Biochemist: What is the target?

Structural biologist: A winged helix-turn-helix domain-containing protein from Thermus scotoductus, or possibly one domain of it. The site is an acidic stretch of helix and an adjoining loop.

Biochemist: The target sequence is: ARLRRGEVRPRRVEVGEVVLEVEARRVLKGSLPIGLTAKEYQVLELLVLNRGRVFSKDEILERIWGPGYEGESNLVEVYVKNLRKKLGEEVIETIRGLGYRVPG

The starting antibody Fv, numbered sequentially along each chain, is: VH: QVQLQQPGAELVKPGASVKLSCKASGYTSTSYHMNWVKQRPGQGLEWIGNIYVSINSVNYNEKFKRKATLTVDTSSSTAYMQLSSLTSDDSAVYYCVRNEPGKRPKIYWGQGTLVTVSA VL: DIVMTQAAPSVSVTPGESVSISCRSSKSVLDFFGNNKLYWFLQRPGQSPQLLIYRASNRASGVPDRFSGSGSGTAFTLRISRVEAEDVGVYYCLQSRHLPFTFGAGTKLELK

This is the structural model for those sequences.
């Protein structure tokens, strides 16, 4: 007998042509799988699962790299640039002076 | 060029609370962690926790989670640590330690506040 | 919690000679970038600690080149060549890879 009823279905979130399959940690553009590094995926997932919310660079650093991170402040900008290159410029909005957002 | 100013001493009674301050002087950004470190007389250093100032995000050492509360007032460039339910085990020097990220991280220590819990 | 072990609680050294201070972590302190999140601090008598070495091997600004750090992962060494009177104090290692951040117990350097 099954011990779990109402098994949670895999989360699937769509942002334009971009599809995030959360349980599989998989990203598609259209039907094409897009390879992301682990950190690229984590940044994207944070923004997609909280779409509409603006995240500052500092928030993204603390959440993704943790409180021990001491590198250059532009690390987030590099990851956002890489995500835009892989997924399209519209996937992540820059909110000038405040941070980044996946449109809601 | 950042300097951290802490009061030199605080004399407090058992069971009371104390709120320790750490004021930064000079021009500063808010993209840094302020850490707090305990040093009992003649003993080593213990990390209490930190706060990432720009986002008000706090991380505690579990050992101190019921003892310490970390806050910041960015308008006055002052970080605070409140210690509650004081006992003799809380008598120590408490340092604030500002950790600014970068290729060459900048770490600034305050001079420390000696907290004495008198019976 | 990650235990940081400085095996020697003290070392004695003749001025002008060299000494090494060890620090071992119970778990690797390498981060995602291959940096060892390991610091060395010196606390001179009556003073606040000061940073000597960051990321295991990089000297902080103003630190003489007779201080050098080495090691990776779980085992680290601070070497002090041509020891001077101003080097007297307690040396602490600190890891910042894993919460909570943890210090070693310290190694006191004395002149003989």
């Amino acid at each position: 007998a099954r011990l779990r009823r109402g098994e949670v279905r895999p989360r699937r979130v769509e942002v334009g042509e971009v599809v995030l399959e959360v349980e599989a940690r998989r990203v598609l553009k259209g039907s094409l799988p897009i390879g992301l590094t682990a950190k690229e995926y984590q940044v994207l997932e944070l923004l997609v699962l909280n779409r509409g919310r603006v995240f500052s660079k500092d928030e993204i650093l603390e959440r993704i790299w943790g409180p021990g991170y001491e590198g250059e402040s532009n690390l987030v900008e590099v990851y956002v640039k890489n995500l835009r290159k892989k997924l399209g410029e519209e996937v992540i909005e820059t909110i000038r002076g405040l941070g980044y957002r996946v449109p809601g | 060029q950042v300097q951290l100013q802490q009061p030199g001493a605080e004399l407090v009674k058992p069971g009371a609370s104390v709120k320790l301050s750490c004021k930064a002087s000079g021009y500063t950004s808010t993209s840094y962690h302020m850490n707090w470190v305990k040093q009992r007389p003649g003993q080593g250093l213990e990390w209490i926790g930190n706060i990432y100032v720009s986002i008000n995000s706090v991380n505690y050492n579990e050992k101190f989670k019921r003892k310490a509360t970390l806050t910041v007032d960015t308008s006055s460039s002052t970080a605070y640590m409140q210690l509650s339910s004081l006992t003799s085990d809380d008598s120590a020097v408490y340092y604030c330690v500002r950790n600014e990220p970068g290729k060459r991280p900048k770490i600034y220590w305050g001079q420390g506040t000696l907290v004495t819990v008198s019976a | 919690d990650i235990v940081m072990t400085q095996a020697a609680p003290s070392v004695s050294v003749t001025p002008g000679e060299s000494v090494s201070i060890s620090c071992r972590s119970s778990k690797s302190v390498l981060d995602f970038f291959g940096n060892n999140k390991l610091y060395w601090f010196l606390q001179r008598p009556g003073q606040s600690p000061q940073l000597l070495i960051y990321r295991a091997s990089n000297r902080a600004s103003g630190v003489p080149d007779r201080f050098s750090g080495s090691g990776s992962g779980t085992a680290f060494t601070l070497r002090i060549s041509r020891v001077e009177a101003e080097d007297v104090g307690v040396y602490y290692c600190l890891q910042s890879r894993h919460l909570p951040f943890t210090f070693g117990a310290g190694t006191k350097l004395e002149l003989k």

Where does it sit?

Structural biologist: Over the target's helical D58, E59 and E62 and its loop from P67 to E72. All structures and binding effects here come from calculation, not experiment.

Biochemist: The first candidate is heavy H33→V, in CDR-H1. What happens?

Structural biologist: It is predicted to be severely damaging. Histidine hydrogen-bonds to target E62 and rests against P67. Valine cannot make that bond, which may explain why no reliable binding pose emerges.

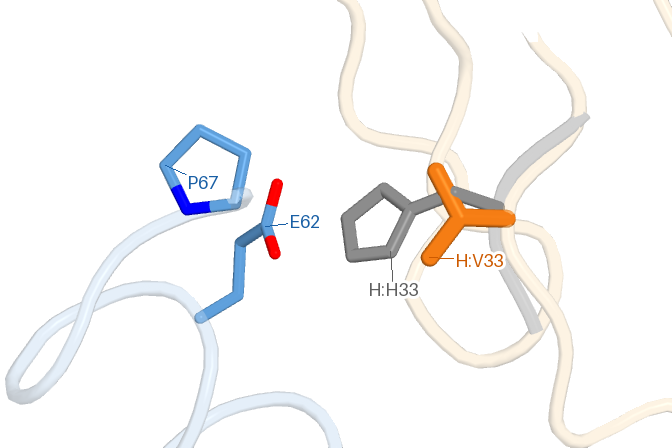
Heavy H33→V overlaid on the earlier pose near target E62 and P67, with the old side chain gray, the new one orange and target residues blue. In every panel, a dashed line is a polar contact in that particular model; only those that persist from model to model count as bonds in the text.

Biochemist: And heavy K103→P + light Y39→N?

Structural biologist: The calculation disfavors the pair. Heavy K103 in CDR-H3 forms a salt bridge with target E72, and light Y39 in CDR-L1 hydrogen-bonds to E70. Proline is uncharged and asparagine shorter, so either could matter, but the new pose is uncertain.

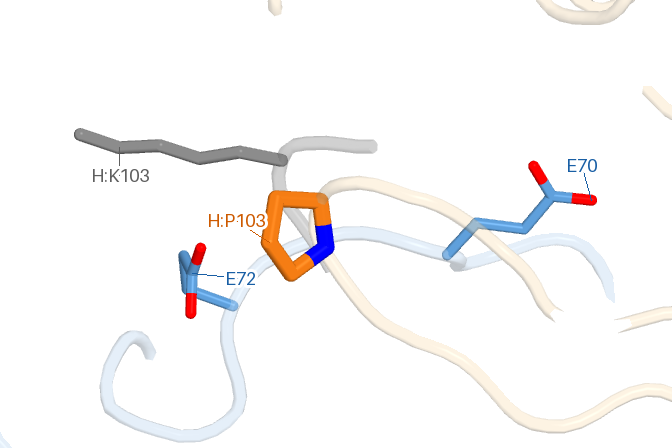
Heavy K103→P with target E70 and E72.

Biochemist: What about heavy N59→D, in CDR-H2?

Structural biologist: It is strongly disfavored, leaving no dependable pose. Asparagine hydrogen-bonds to target E62 and touches P67. Aspartate keeps the shape but replaces a donor with a negative charge, probably repelling E62.

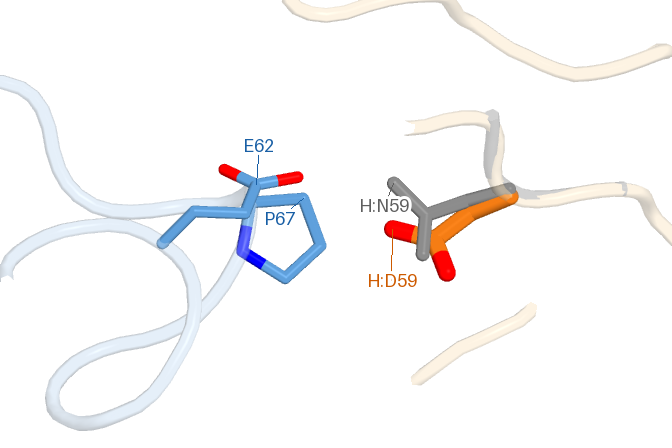
Heavy N59→D overlaid on the earlier pose near target E62 and P67.

Biochemist: How does heavy K106→R fare, in CDR-H3?

Structural biologist: It is predicted to be tolerated, with essentially no change, so the baseline stays. Neither residue makes lasting contact with the target, although heavy K103 loses its packing against E72.

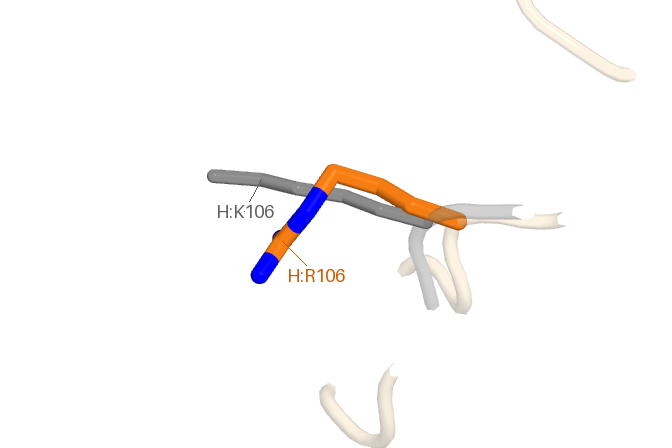
Heavy K106→R, with no target residue close enough to show.

Biochemist: Next is heavy K103→P + light L99→Y.

Structural biologist: That is predicted to be very damaging. The salt bridge to target E72 is again impossible, and a bulkier ring replaces the CDR-L3 leucine lying against P67. Crowding is plausible, but the pose is unresolved and neither mutation is isolated.

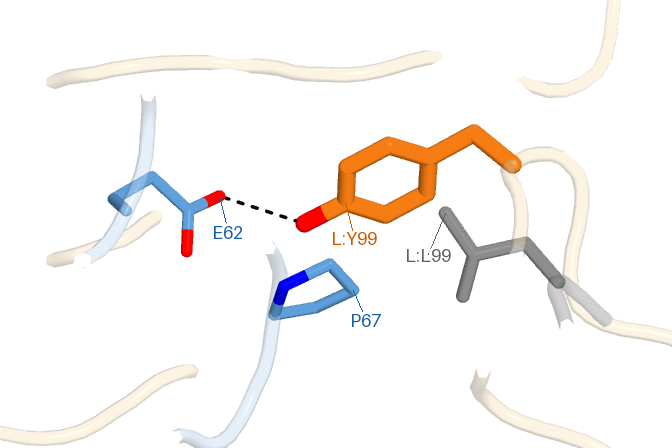
Light L99→Y with target E62 and P67.

Biochemist: What of heavy H33→L + heavy P101→S?

Structural biologist: The calculation heavily disfavors it and cannot place the antibody securely. Leucine, like valine, cannot hydrogen-bond to target E62. Serine also replaces a CDR-H3 proline that leans on E70, perhaps loosening the loop.

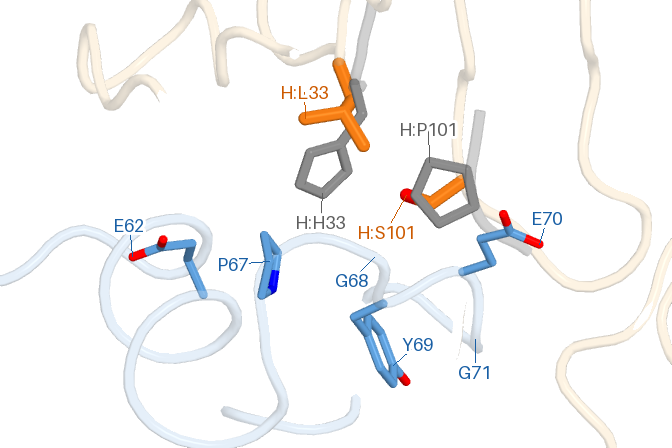
Heavy H33→L + heavy P101→S with target E62 and P67 through G71.

Biochemist: And heavy N59→L + heavy G102→S?

Structural biologist: They are predicted to be highly damaging. Leucine cannot replace asparagine's hydrogen bond to target E62. The CDR-H3 glycine bonds backbone to backbone with E70 and G71, but without a trustworthy pose, serine's effect is unknown.

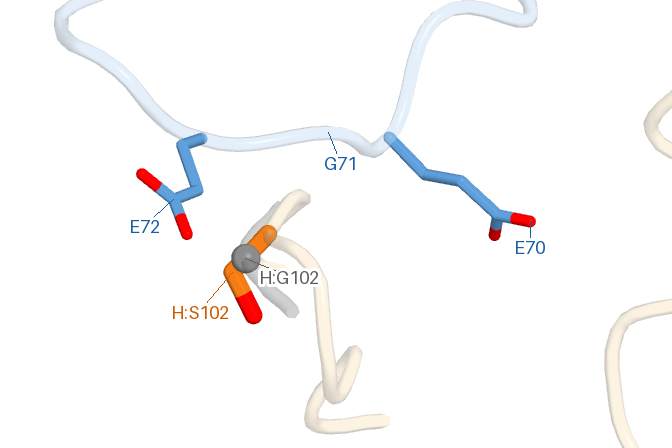
Heavy G102→S overlaid on the earlier pose near target E70, G71 and E72.

Biochemist: How about heavy I55→T + heavy K103→Y?

Structural biologist: This candidate is sharply disfavored, with no settled pose. The CDR-H2 isoleucine lies across target D58, E59 and E62, and threonine offers less nonpolar surface. Tyrosine lacks the charge that pairs with E72. Either loss may contribute.

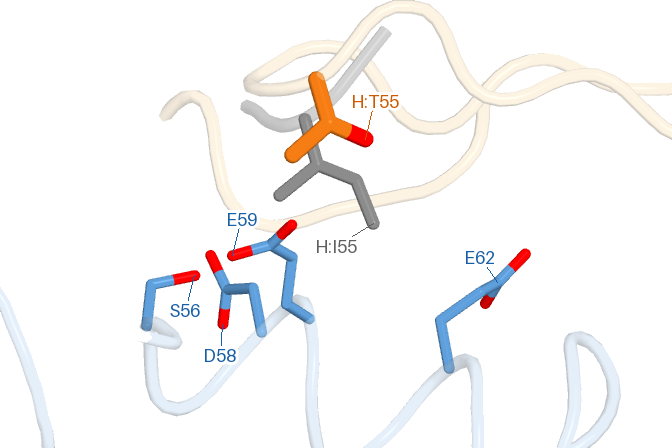
Heavy I55→T overlaid on the earlier pose near target D58, E59 and E62.

Biochemist: Then heavy Y52→P + light S96→P?

Structural biologist: The prediction is again severely damaging. The CDR-H2 tyrosine covers target D58 and E62 and hydrogen-bonds to D58, while the CDR-L3 serine only grazes G68. Losing the ring or distorting either loop could explain the lack of a clear pose.

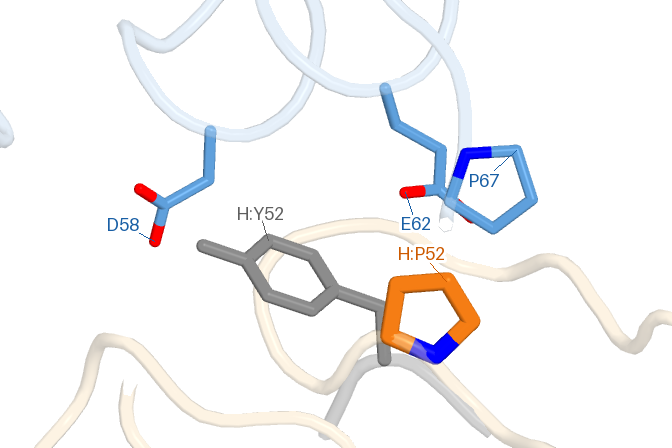
Heavy Y52→P overlaid on the earlier pose near target D58, E62 and P67.

Biochemist: What does heavy N50→Y + light F101→Y do?

Structural biologist: It is disfavored by the calculation. Heavy N50 in CDR-H2 brushes target P67, and light F101 in CDR-L3 sits against P67 and G68. Both mutations add bulk, possibly too much, though the resulting pose is doubtful.

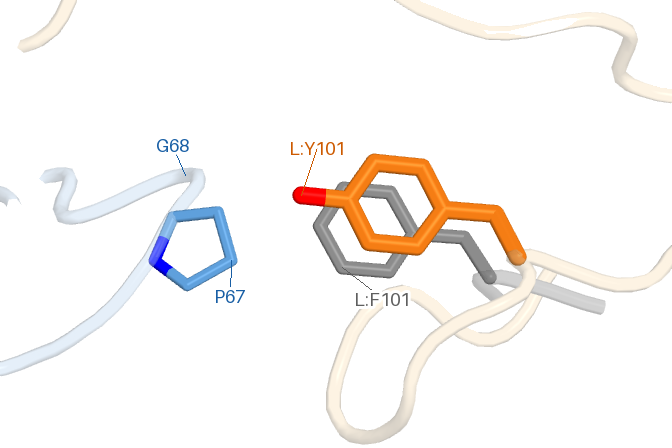
Light F101→Y with target P67 and G68.

Biochemist: And heavy N99→R + light L99→V?

Structural biologist: The pair is predicted to be advantageous and becomes the baseline. In CDR-H3, asparagine has no stable contact, whereas arginine reaches target G68 and hydrogen-bonds to the backbone of P67 and Y69. Its long side chain, rich in donors, suits exposed carbonyls. Light V99 keeps leucine's contact with P67. This candidate cannot separate their contributions.

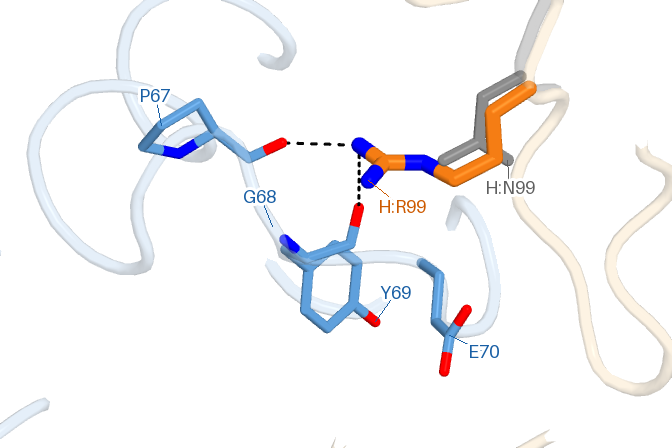
Heavy N99→R with target P67, G68, Y69 and E70.

Biochemist: From there, heavy I55→L + light F101→R?

Structural biologist: The calculation strongly disfavors it, finding no convincing pose. Leucine changes the branching against target D58, E59 and E62, and arginine puts a charge where a ring meets P67. Even on an acidic target, positive charge probably needs a suitable partner.

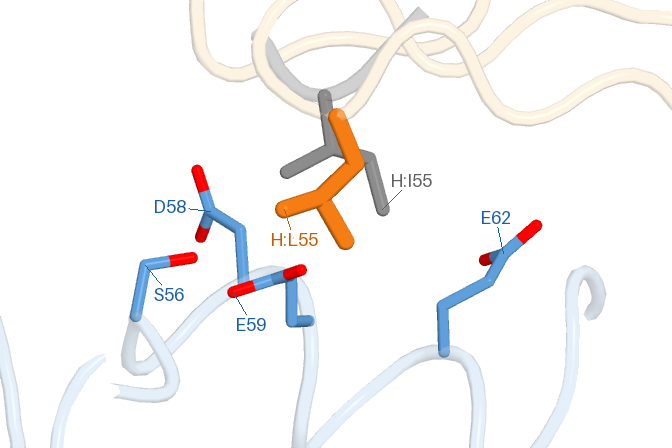
Heavy I55→L overlaid on the earlier pose near target D58, E59 and E62.

Biochemist: What about heavy N59→E + light K37→Y?

Structural biologist: That is predicted to be very damaging, and the pose is indeterminate. Glutamate, like aspartate, would bring negative charge beside target E62. Tyrosine removes a CDR-L1 lysine that hydrogen-bonds to the G68 backbone and lies along E70. Both could hurt.

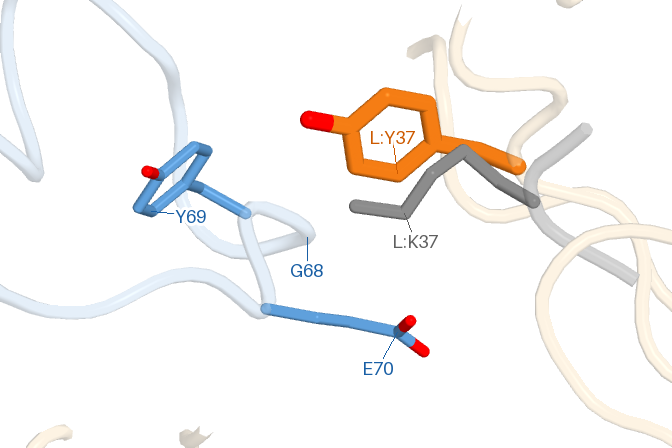
Light K37→Y with target G68, Y69 and E70.

Biochemist: And heavy G102→L alone?

Structural biologist: It is favored and becomes the baseline. Glycine's backbone bonds to target E70 and G71 disappear, and leucine only skims them. Heavy R99 gains a hydrogen bond to the G68 backbone, plus packing and a salt bridge with E70, while heavy P101, light K37 and light R55 stop packing against E70. The benefit may be indirect, through a rearranged loop.

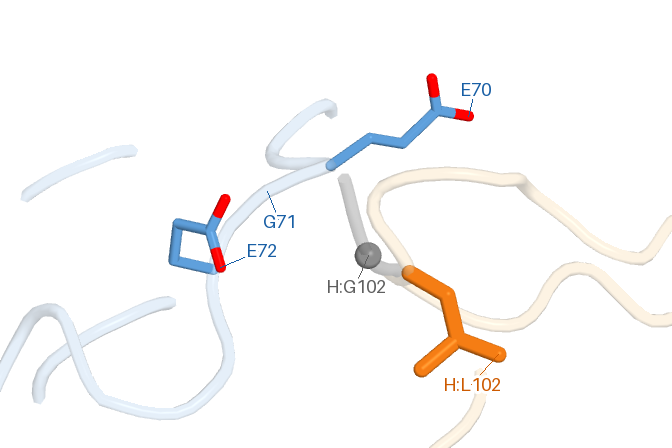
Heavy G102→L with target E70, G71 and E72.

Biochemist: How does heavy Y52→E do?

Structural biologist: It is predicted to be severely damaging, with no credible pose. The ring covering target D58 and E62 gives way to a carboxylate, which likely sacrifices packing and repels both.

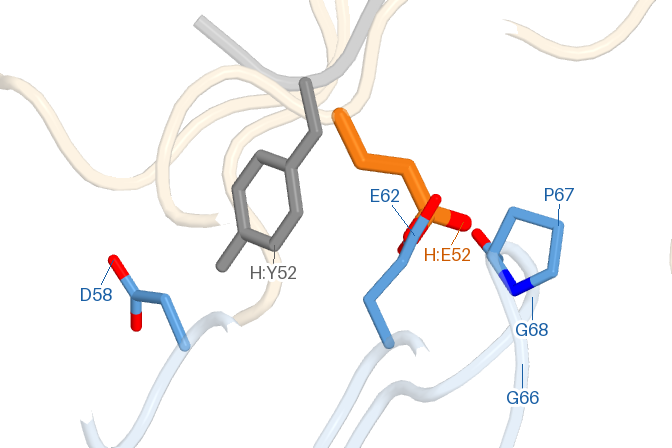
Heavy Y52→E overlaid on the earlier pose near target D58, E62 and P67.

Biochemist: And the reversal, heavy R99→N?

Structural biologist: The calculation disfavors it. Arginine's bonds to the target's P67 and G68 backbone and its salt bridge with E70 vanish, and asparagine hardly reaches E70. This isolates arginine's predicted benefit in the current baseline.

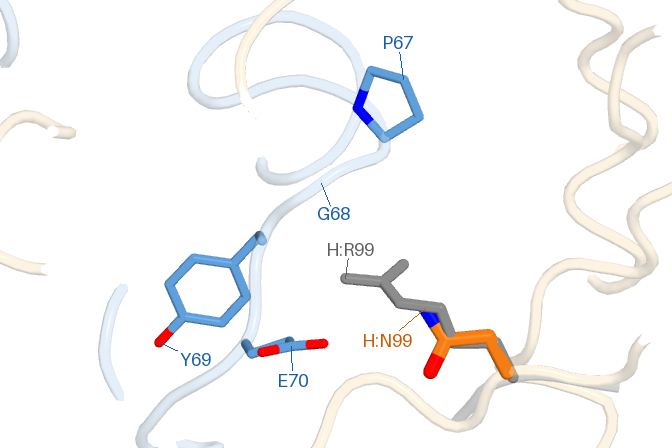
Heavy R99→N with target P67, G68, Y69 and E70.

Biochemist: What about heavy Y52→F + heavy S57→N?

Structural biologist: It is predicted to be advantageous and is carried forward. Phenylalanine gives up the hydrogen bond to target D58 but still covers D58 and E62, suggesting that the ring matters more than the hydroxyl. Also in CDR-H2, asparagine hydrogen-bonds to E62, which serine scarcely reaches. Neither mutation earns the credit alone.

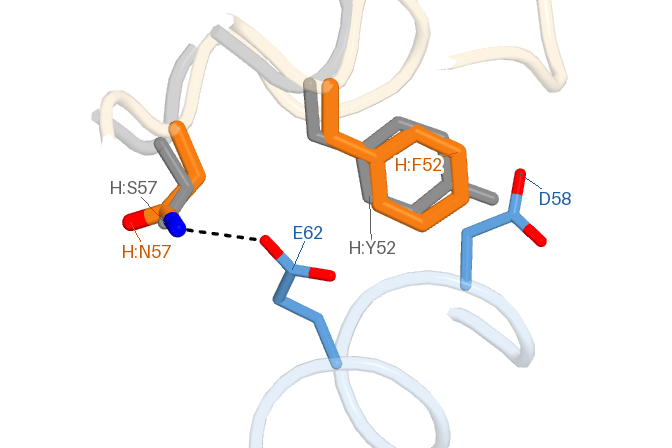
Heavy Y52→F + heavy S57→N with target D58 and E62.

Biochemist: Which design is best overall?

Structural biologist: That last candidate, carrying heavy Y52→F + heavy S57→N + heavy N99→R + heavy G102→L + light L99→V. It is strongly favored over the start, with a confidently predicted interface.

Its sequence is: VH: QVQLQQPGAELVKPGASVKLSCKASGYTSTSYHMNWVKQRPGQGLEWIGNIFVSINNVNYNEKFKRKATLTVDTSSSTAYMQLSSLTSDDSAVYYCVRREPLKRPKIYWGQGTLVTVSA VL: DIVMTQAAPSVSVTPGESVSISCRSSKSVLDFFGNNKLYWFLQRPGQSPQLLIYRASNRASGVPDRFSGSGSGTAFTLRISRVEAEDVGVYYCLQSRHVPFTFGAGTKLELK

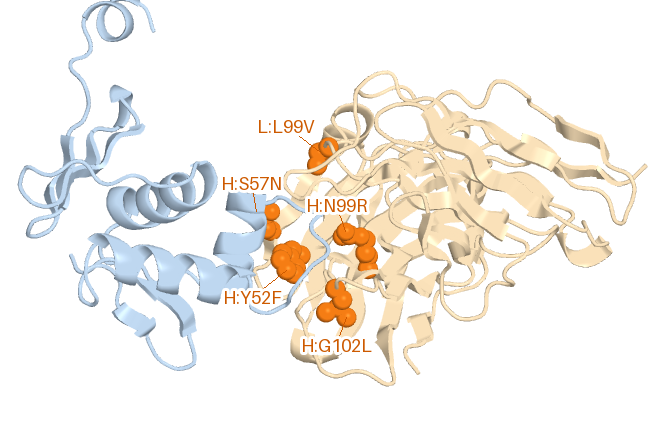
The final complex, with the target pale blue, the binder pale orange and side chains differing from the start as orange spheres.

Biochemist: So what does this target want?

Structural biologist: Along its acidic helix, the predictions favor hydrogen-bond donors: heavy H33, N57 and N59 for E62, and heavy S31 and S54 for D58. An aromatic ring at heavy 52 and isoleucine at heavy 55 supply the packing.

Along its loop, they favor well-placed positive charge. Heavy R99 engages the backbone and E70, helped at E70 by light K37, R55 and Y39, while heavy K103 pairs with E72. Leucine is preferred to glycine at heavy 102. Nonpolar light V99 and F101 meet P67. Light F33 lies against target W65, Y69 and L75, and light F32 against K39, though neither is varied here.

The predictions argue against acidic residues at heavy 52 or 59 and aliphatic ones at heavy 33. On evidence from paired mutations only, they also discourage removing heavy K103 or light K37, replacing heavy I55, or adding bulk or charge on the light chain beside target P67.